# Nanobody replacements at a Knr4/Smi1-like surface

An arginine in a surface loop marks this site on the Knr4/Smi1-like domain-containing protein from Haliscomenobacter. It shares the site with several glutamates and a group of hydrophobic side chains, and the starting nanobody meets them with all three of its CDR loops.

Target sequence: MNANLFVIHESSSRSEDVIQKLESVLTFKLPKDYVEFIIEFDKFNFLTLLIDPIPKVQSLDLYFSERMVIEEIFNLDTIEKIYFEEKFLDLQLIKKTGVLPIGTFLGSRDMIGLGFAEGNYDQIIFLDADQYPMSNEELEEFPNFGLNLEISFNEFISRAKEPDSLE

Starting nanobody: QVQLVQSGGGLVQAGGSLRLSCAASVRIDDLRVMGWYRQAPGKQRELVADIYRRSITYYADSGKGRFTISRDNAKNTVYLQMNRLKPEDTAVYYCHAQERFHFRDEAWGQGTQVTVSS

In silico complex, binder last:
Amino acid sequence: MNANLFVIHESSSRSEDVIQKLESVLTFKLPKDYVEFIIEFDKFNFLTLLIDPIPKVQSLDLYFSERMVIEEIFNLDTIEKIYFEEKFLDLQLIKKTGVLPIGTFLGSRDMIGLGFAEGNYDQIIFLDADQYPMSNEELEEFPNFGLNLEISFNEFISRAKEPDSLE
Amino acid sequence: QVQLVQSGGGLVQAGGSLRLSCAASVRIDDLRVMGWYRQAPGKQRELVADIYRRSITYYADSGKGRFTISRDNAKNTVYLQMNRLKPEDTAVYYCHAQERFHFRDEAWGQGTQVTVSS
Repeated sequence: MNANLFVIHESSSRSEDVIQKLESVLTFKLPKDYVEFIIEFDKFNFLTLLIDPIPKVQSLDLYFSERMVIEEIFNLDTIEKIYFEEKFLDLQLIKKTGVLPIGTFLGSRDMIGLGFAEGNYDQIIFLDADQYPMSNEELEEFPNFGLNLEISFNEFISRAKEPDSLE
Repeated sequence: QVQLVQSGGGLVQAGGSLRLSCAASVRIDDLRVMGWYRQAPGKQRELVADIYRRSITYYADSGKGRFTISRDNAKNTVYLQMNRLKPEDTAVYYCHAQERFHFRDEAWGQGTQVTVSS
């Protein structure tokens, strides 16, 4: 079942330019379903998403095994801010990791990543904030960061729904 | 760097109420979470309440039903309303925040003593 997301806007040429710039720095094509999602919803903020149980996660005793709550999936404005304007995350380092951070958990510093390299293409990756490398030195220290959740972006987002209540 | 400045606190009799305030040096919409922790003498610091973006809240069992966390975006301030206070609520209360995009960075307020007398 496709995700029921409340987004209205058509894509723009700016949206495609941001994606092309990102792919140029990474030297990889980003997964098609992710690109289409980000372009289609380029001006909407995706805040607080409940993710239906993921088989791989349920088989593990993780703090989010029963209930995964995502604070946000980065829209294009946020991608530009994080990666190009403020450079909170270093794209040259990300290129080496093969995993692009695309969102954040609610209630922790952890992130959701998207694999863009040959071995993890279009896979959703759990990123532990304490192990995700923020420098080349940390990448050498934590070469096996991340946990592959063994689902595609489209599978992941199709499990997303709005919380039962918001105030 | 985010700065958190606390106010409120003090001495109150059991059954009384206090309201703690925490003002942030940045827009609180640029923070992932703000909240309150407390530390009694000889004990570890423990979470009391969190408020996330879109005003989603969480309360630890120790204060659930008695404590209310709220935010005022115009004043960049978060409040903890503490009602029906008990001597066991006596502690130093710390405001806490996590930054939205500096994913490992967090900030702490200076601490405010709350003392509940029997």

Every structure here is predicted, and every verdict on binding is computed from those structures rather than measured. Residues are numbered sequentially along each chain, not by an antibody scheme. Replacements are always in the binder, and each step is made on the running best and compared with it.

## 1. R54Y+S55Y

In CDR2, R54 lies against target L47 and hydrogen-bonds to its backbone, while S55 has no steady partner. With two tyrosines, the modelled interaction gets much weaker. The nanobody can no longer be placed reliably. The lost hydrogen bond or the added bulk could be responsible.

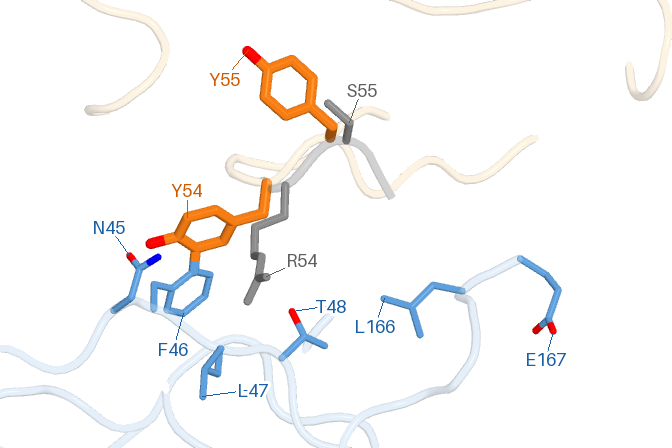
R54Y+S55Y near target L47, T48 and L166, with old side chains in gray, new ones in orange and target residues in blue. These views use one predicted model apiece and draw its polar contacts as dashes; the text goes by what most predictions agree on, which may be fewer bonds.

## 2. R54L

R54, the partner of target L47, now changes alone. The modelled interaction weakens, and the pose is again uncertain. Leucine's side chain cannot donate a hydrogen bond, which suggests that the link to the target backbone matters in the starting design.

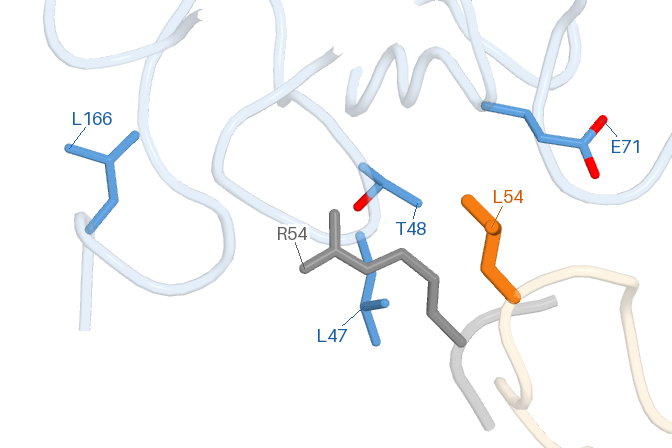
R54L beside target L47, T48, E71 and L166.

## 3. R32L+R100S

R32 in CDR1 forms a salt bridge with target E71, touches T104 and R109, and hydrogen-bonds to the backbone of F105 and S108. R100 in CDR3 pairs with target E72. Replacing both leaves a far weaker modelled interaction and no dependable pose. Removing the partners of two adjacent glutamates is a likely cause, though each arginine's share is unknown.

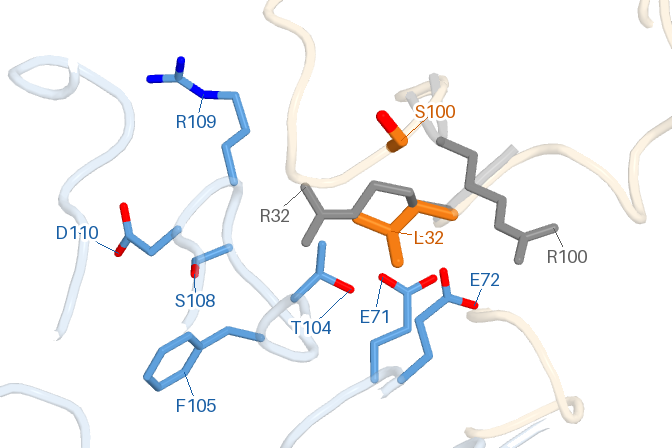
R32L+R100S laid onto the earlier pose, near target E71, E72 and R109.

## 4. R100H+R104V

Both are CDR3 arginines: R100 pairs with target E72, and R104 with target E138 in a helix. R104 also touches target M134 and hydrogen-bonds to the backbone of A129 and Y132. The modelled interaction gets weaker, with no clear placement. Both new side chains probably lack the reach and charge for those polar links.

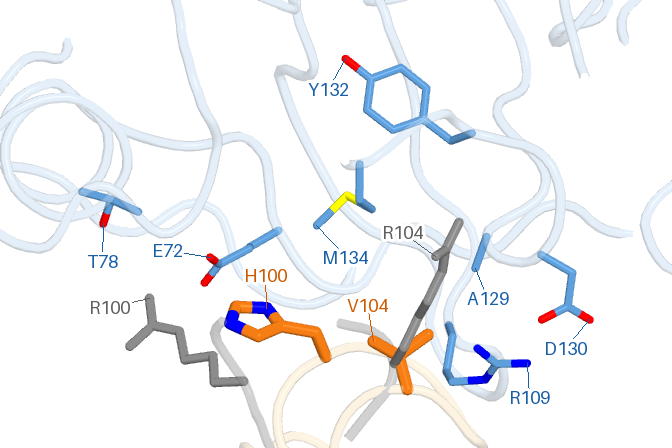
R100H+R104V laid onto the earlier pose, near target E72, A129, Y132 and M134.

## 5. Y52F+Q98L

Y52 in CDR2 rests on target L106 and G107, and Q98 in CDR3 meets R109 in the same target loop. The modelled interaction becomes much stronger, and this variant takes over from the starting design as the running best.

F52 touches target L106 and L166, while L98 spreads across G107, S108 and R109. Binder E106 also gains contact with target R109. Less polar side chains may cover this loop without the cost of stripping water from a hydroxyl or amide, but neither replacement is tested alone.

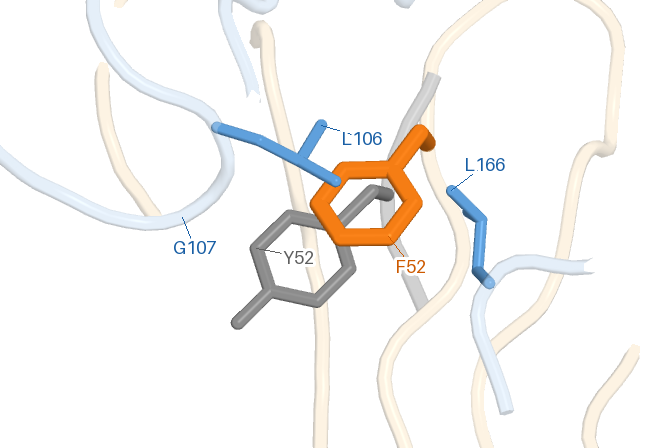
Y52F beside target L106, G107 and L166.

## 6. Y58H+F101L+R104Y

Y58 in CDR2 touches target L166 and E167. F101 in CDR3 sits against target T78, K81, I82 and F88, while R104 bonds to target E138 and to backbone that includes A129 and Y132. The result is a weaker modelled interaction.

The pose shifts, H58 hydrogen-bonds to the backbone of target G107, and L101 keeps the same neighbours. Y104 touches target A129, Y132 and M134 without the arginine's hydrogen bonds or salt bridge, a plausible source of the decline.

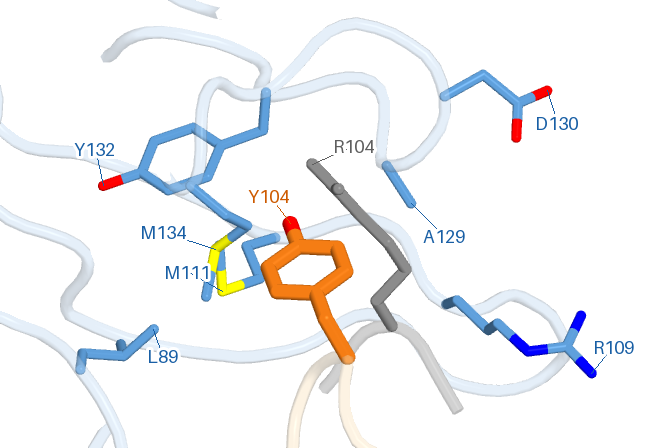
R104Y among target R109, A129, Y132 and M134.

## 7. Y58K+F101Y+F103M

Y58 again starts on target L166 and E167, and F101 on F88 and the helix carrying T78 and I82. F103 in CDR3 contacts target F74, I82, L89, T104 and M111. The modelled interaction strengthens, and all three replacements are carried forward.

In a shifted pose, K58 hydrogen-bonds to the backbone of target G107, Y101 adds a hydrogen bond to target E72, and M103 lies among target M111, L127, A129 and Y132. Binder R32 leaves target E71 for R109. The new hydrogen bonds may contribute, although the gain belongs to the set.

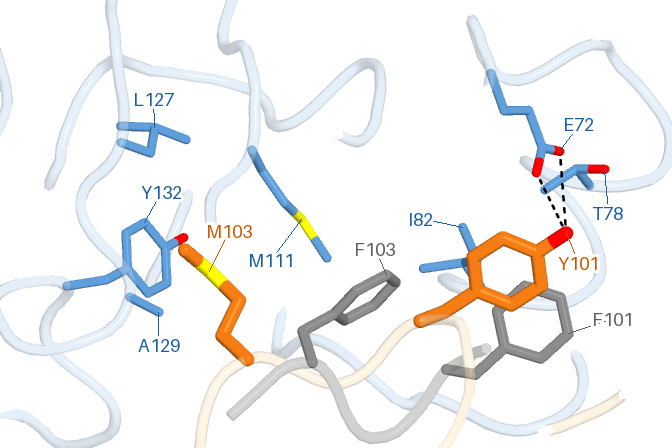
F101Y+F103M with target E72, T78, I82, M111, L127 and Y132.

## 8. K58R+Y101R+D105N

K58 bonds to target G107, Y101 bonds to target E72 amid hydrophobic neighbours, and D105 in CDR3 only grazes target M134. The modelled interaction weakens sharply, and no trustworthy pose emerges. Putting a charge where the ring met target F74, I82 and F88 may be costly, but the other replacements could contribute.

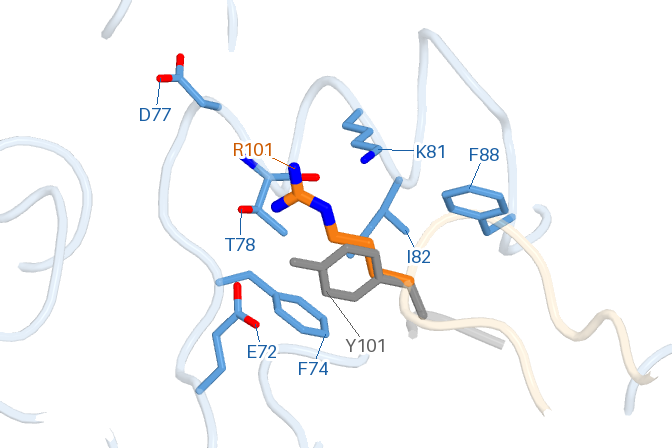
Y101R laid onto the earlier pose, near target E72, F74, I82 and F88.

## 9. E99R+Y101F

E99 in CDR3 makes marginal contact with target F88, and Y101 holds its hydrogen bond to target E72. This pair makes the modelled interaction weaker. R99 now leans on target F88, while F101 keeps the hydrophobic contacts but loses target E72. That points to a useful tyrosine hydroxyl, with the charge reversal at 99 as another possible cause.

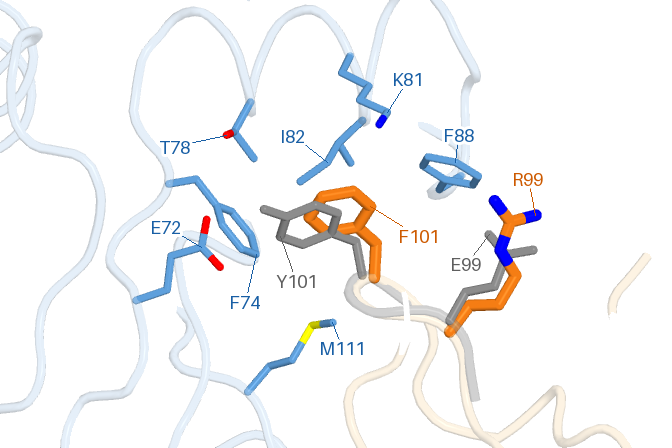
E99R+Y101F near target E72, F74, I82 and F88.

## 10. K58H+Y101H+H102W

K58 bonds to target G107, Y101 reaches both E72 and F88 of the target, and H102 in CDR3 also touches F88. A much weaker modelled interaction follows.

H58 loses the backbone bond. H101 still bonds to target E72 but gives up F74 and F88, while W102 extends to target L89 and M134. The extra contacts at 102 apparently cannot offset the losses at 58 and 101.

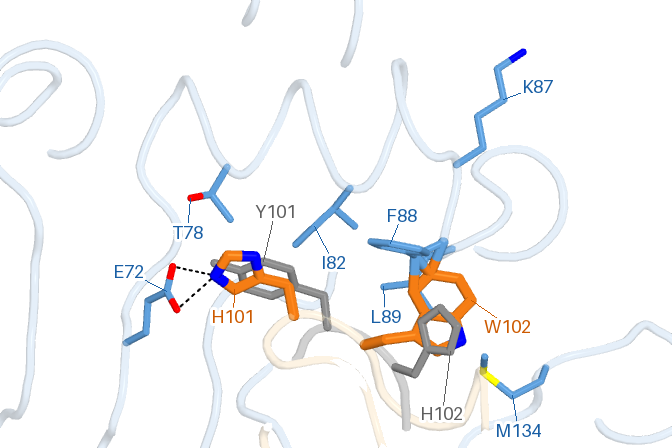
Y101H+H102W with target E72, I82, F88, L89 and M134.

## 11. F52W+R53I+M103F

F52 now covers target G107 and S108, its CDR2 neighbour R53 pairs with target E71, and M103 lies in the patch around target M111 and L127. The modelled interaction gets far weaker.

W52 keeps the same partners and F103 adds several, while I53 touches target E71 without a salt bridge. The missing charge is one likely reason, and crowding by the larger rings is another possibility.

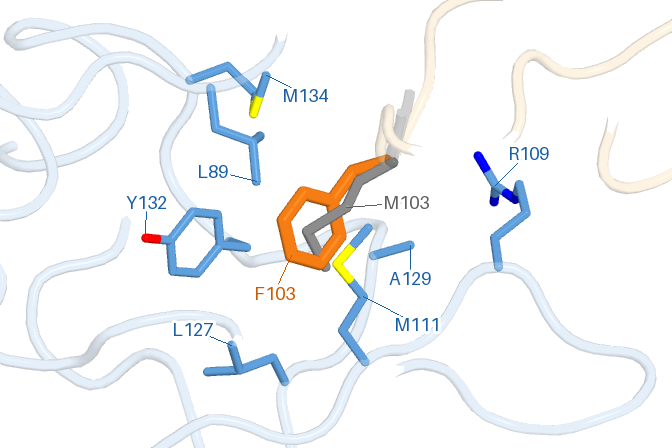
M103F among target L89, M111, L127, Y132 and M134.

## 12. R32E

R32 touches target T104 and R109 and hydrogen-bonds to the latter's backbone. Reversing its charge greatly weakens the modelled interaction. E32 touches target S108 and sits close to the negative E71, while binder F52, K58 and E106 each lose a link to the target's R109 loop. Repulsion probably unsettles the hold on that whole loop.

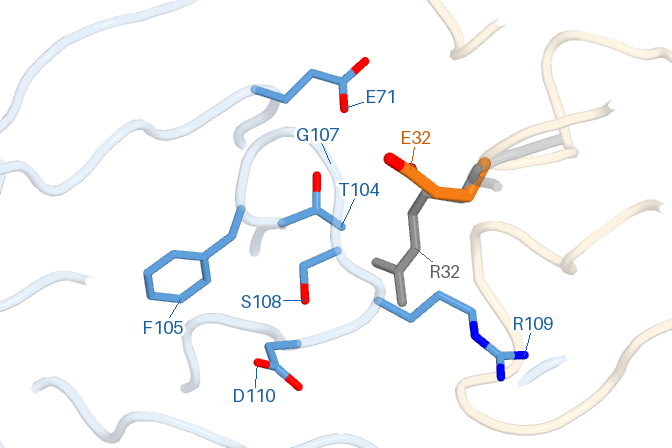
R32E near target E71, T104, S108 and R109.

## 13. R53K

R53 lies against target E71 and forms a salt bridge with it. With lysine, the modelled interaction is weaker. K53 retains both contacts, so they do not explain the result. Arginine's broad guanidinium group may simply pair with this carboxylate in a better geometry.

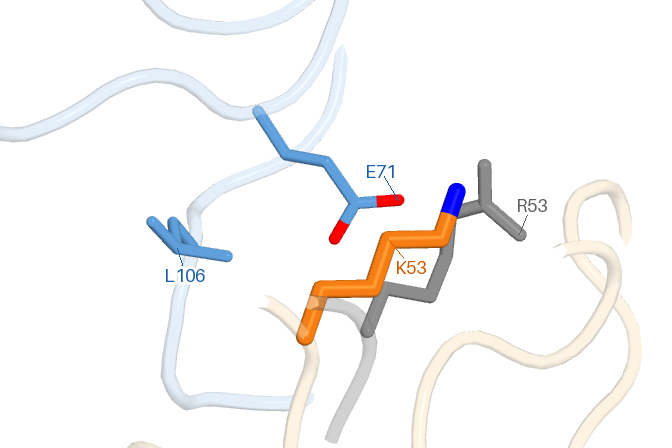
R53K beside target E71 and L106.

## 14. K58Q

K58 donates a hydrogen bond to the backbone of target G107. Glutamine weakens the modelled interaction. Q58 scarcely reaches that glycine, and binder R104 shifts some contact from target A129 to D130. The lost bond, perhaps together with the lost charge, is the likely cause.

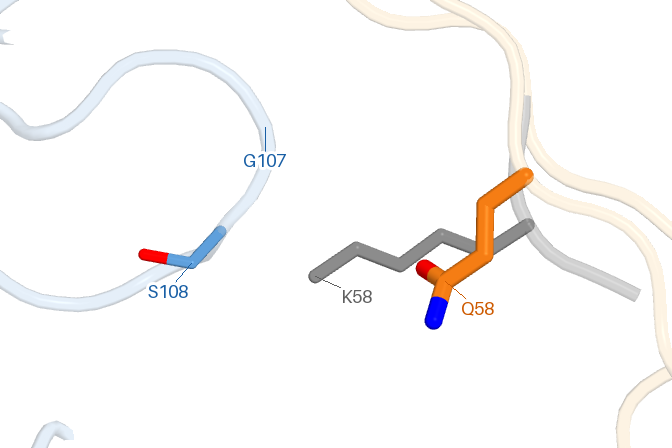
K58Q beside target G107 and S108.

## 15. R54L+H102G

R54 now rests on target L47 and L106, and H102 on target F88. The modelled interaction is essentially unchanged, and neither replacement is kept.

L54 retains target L106. G102 loses target F88, but binder E99 moves against it and binder V33 meets target R109, which may compensate. R54L may cost less than in step 2 because the arginine no longer has a backbone hydrogen bond to lose.

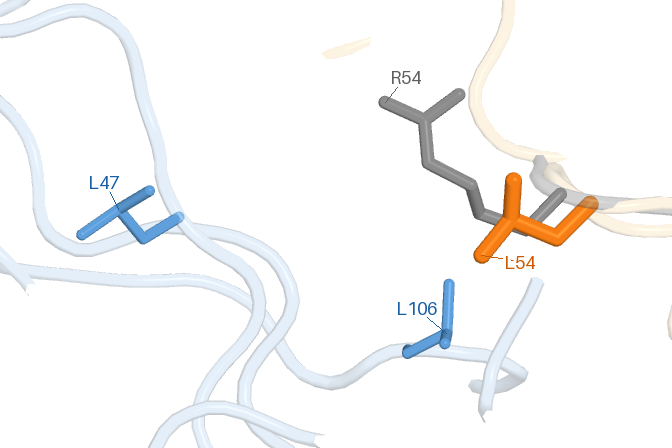
R54L beside target L47 and L106.

## 16. V33F+L98F+Y101R

V33 in CDR1 just brushes target R109, L98 lies against it, and Y101 links target E72 to the nearby hydrophobic patch. The modelled interaction is far weaker, and the pose is unresolved. Two new rings may crowd target R109. Y101R also accompanies a large loss in step 8, though it is never isolated.

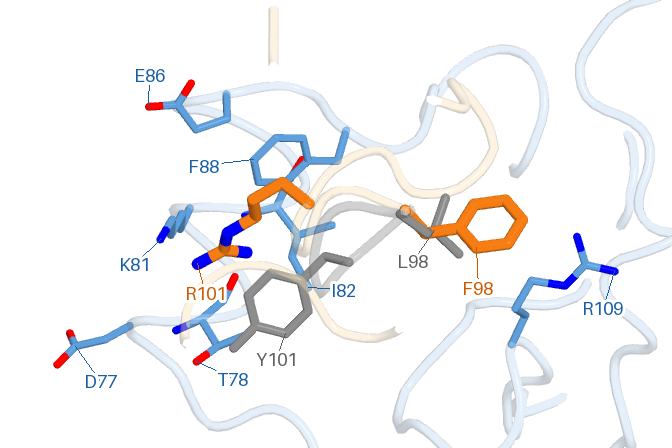
L98F+Y101R laid onto the earlier pose, near target T78, I82, F88 and R109.

## 17. H102M

H102 sits against the ring of target F88. Methionine makes the modelled interaction stronger and joins the running best. M102 keeps the same partner, and binder V33 gains contact with target R109. A flexible, nonpolar chain plausibly fits the ring better than histidine does. Glycine's tolerance in step 15 is consistent with histidine having added little.

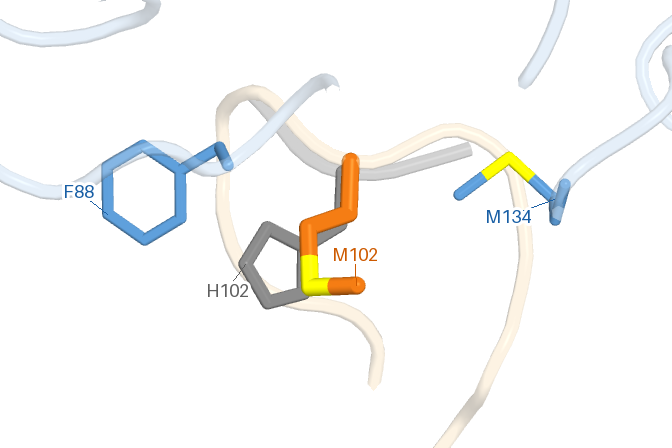
H102M beside target F88 and M134.

## 18. Y101I+R104K+D105V

Y101 bonds to target E72, R104 engages target E138 and the backbone of A129 and Y132, and D105 skims target M134. Together the replacements make the modelled interaction much weaker, and they are dropped.

I101 loses target E72, F74 and T78. K104 keeps the backbone bonds but not the salt bridge, and V105 finds no lasting partner. Binder V33 and L98 also leave target R109. These losses probably add up.

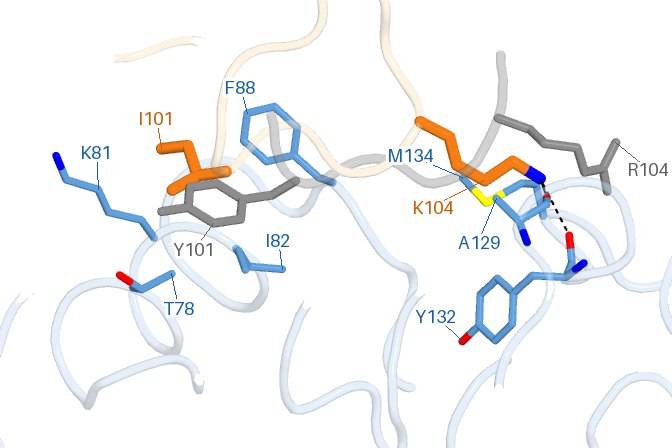
Y101I+R104K with target I82, F88, A129, Y132 and M134.

## What the predictions favor

The overall best design comes from step 17 and carries Y52F+Y58K+Q98L+F101Y+H102M+F103M. Its pose is predicted with confidence, and its modelled interaction is much stronger than that of the starting nanobody.

Final sequence: QVQLVQSGGGLVQAGGSLRLSCAASVRIDDLRVMGWYRQAPGKQRELVADIFRRSITKYADSGKGRFTISRDNAKNTVYLQMNRLKPEDTAVYYCHALERYMMRDEAWGQGTQVTVSS

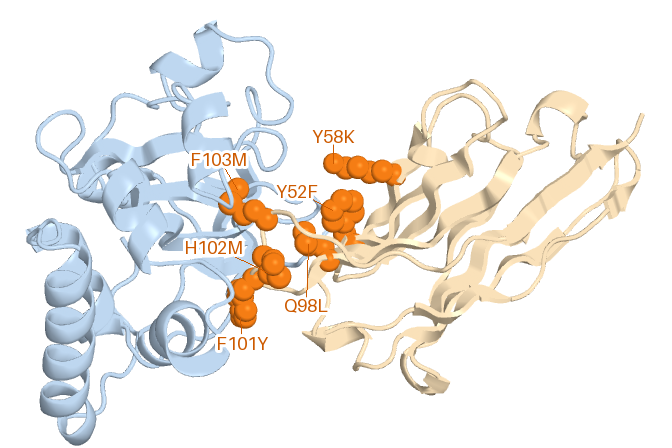
The whole final complex, with the target in pale blue, the binder in pale orange and the side chains that differ from the start as orange spheres.

Along the target loop from L106 to R109, the predictions favor nonpolar cover supported by polar links. Binder F52, I56, V33 and L98 supply the cover, R32 and K58 hydrogen-bond to the loop's backbone, and D50 and E106 form salt bridges with target R109.

Opposite the target's glutamates, they favor arginine: binder R53 for E71, R100 for E72 and R104 for E138. Even lysine falls short at 53, while the evidence for 100 and 104 comes from combined replacements.

In CDR3, the favored residue at 101 is tyrosine, whose ring meets target F74, I82 and F88 while its hydroxyl can bond to E72. Methionine suits 102, against target F88, and appears to suit 103, by target M111 and L127. The models argue against a negative charge at 32, removal of the salt-bridging arginines and loss of the backbone bond from 58. Less directly, they disfavor arginine at 101 and bulkier aromatics at 102 and 103, which add contacts in designs whose predicted binding is nonetheless weaker.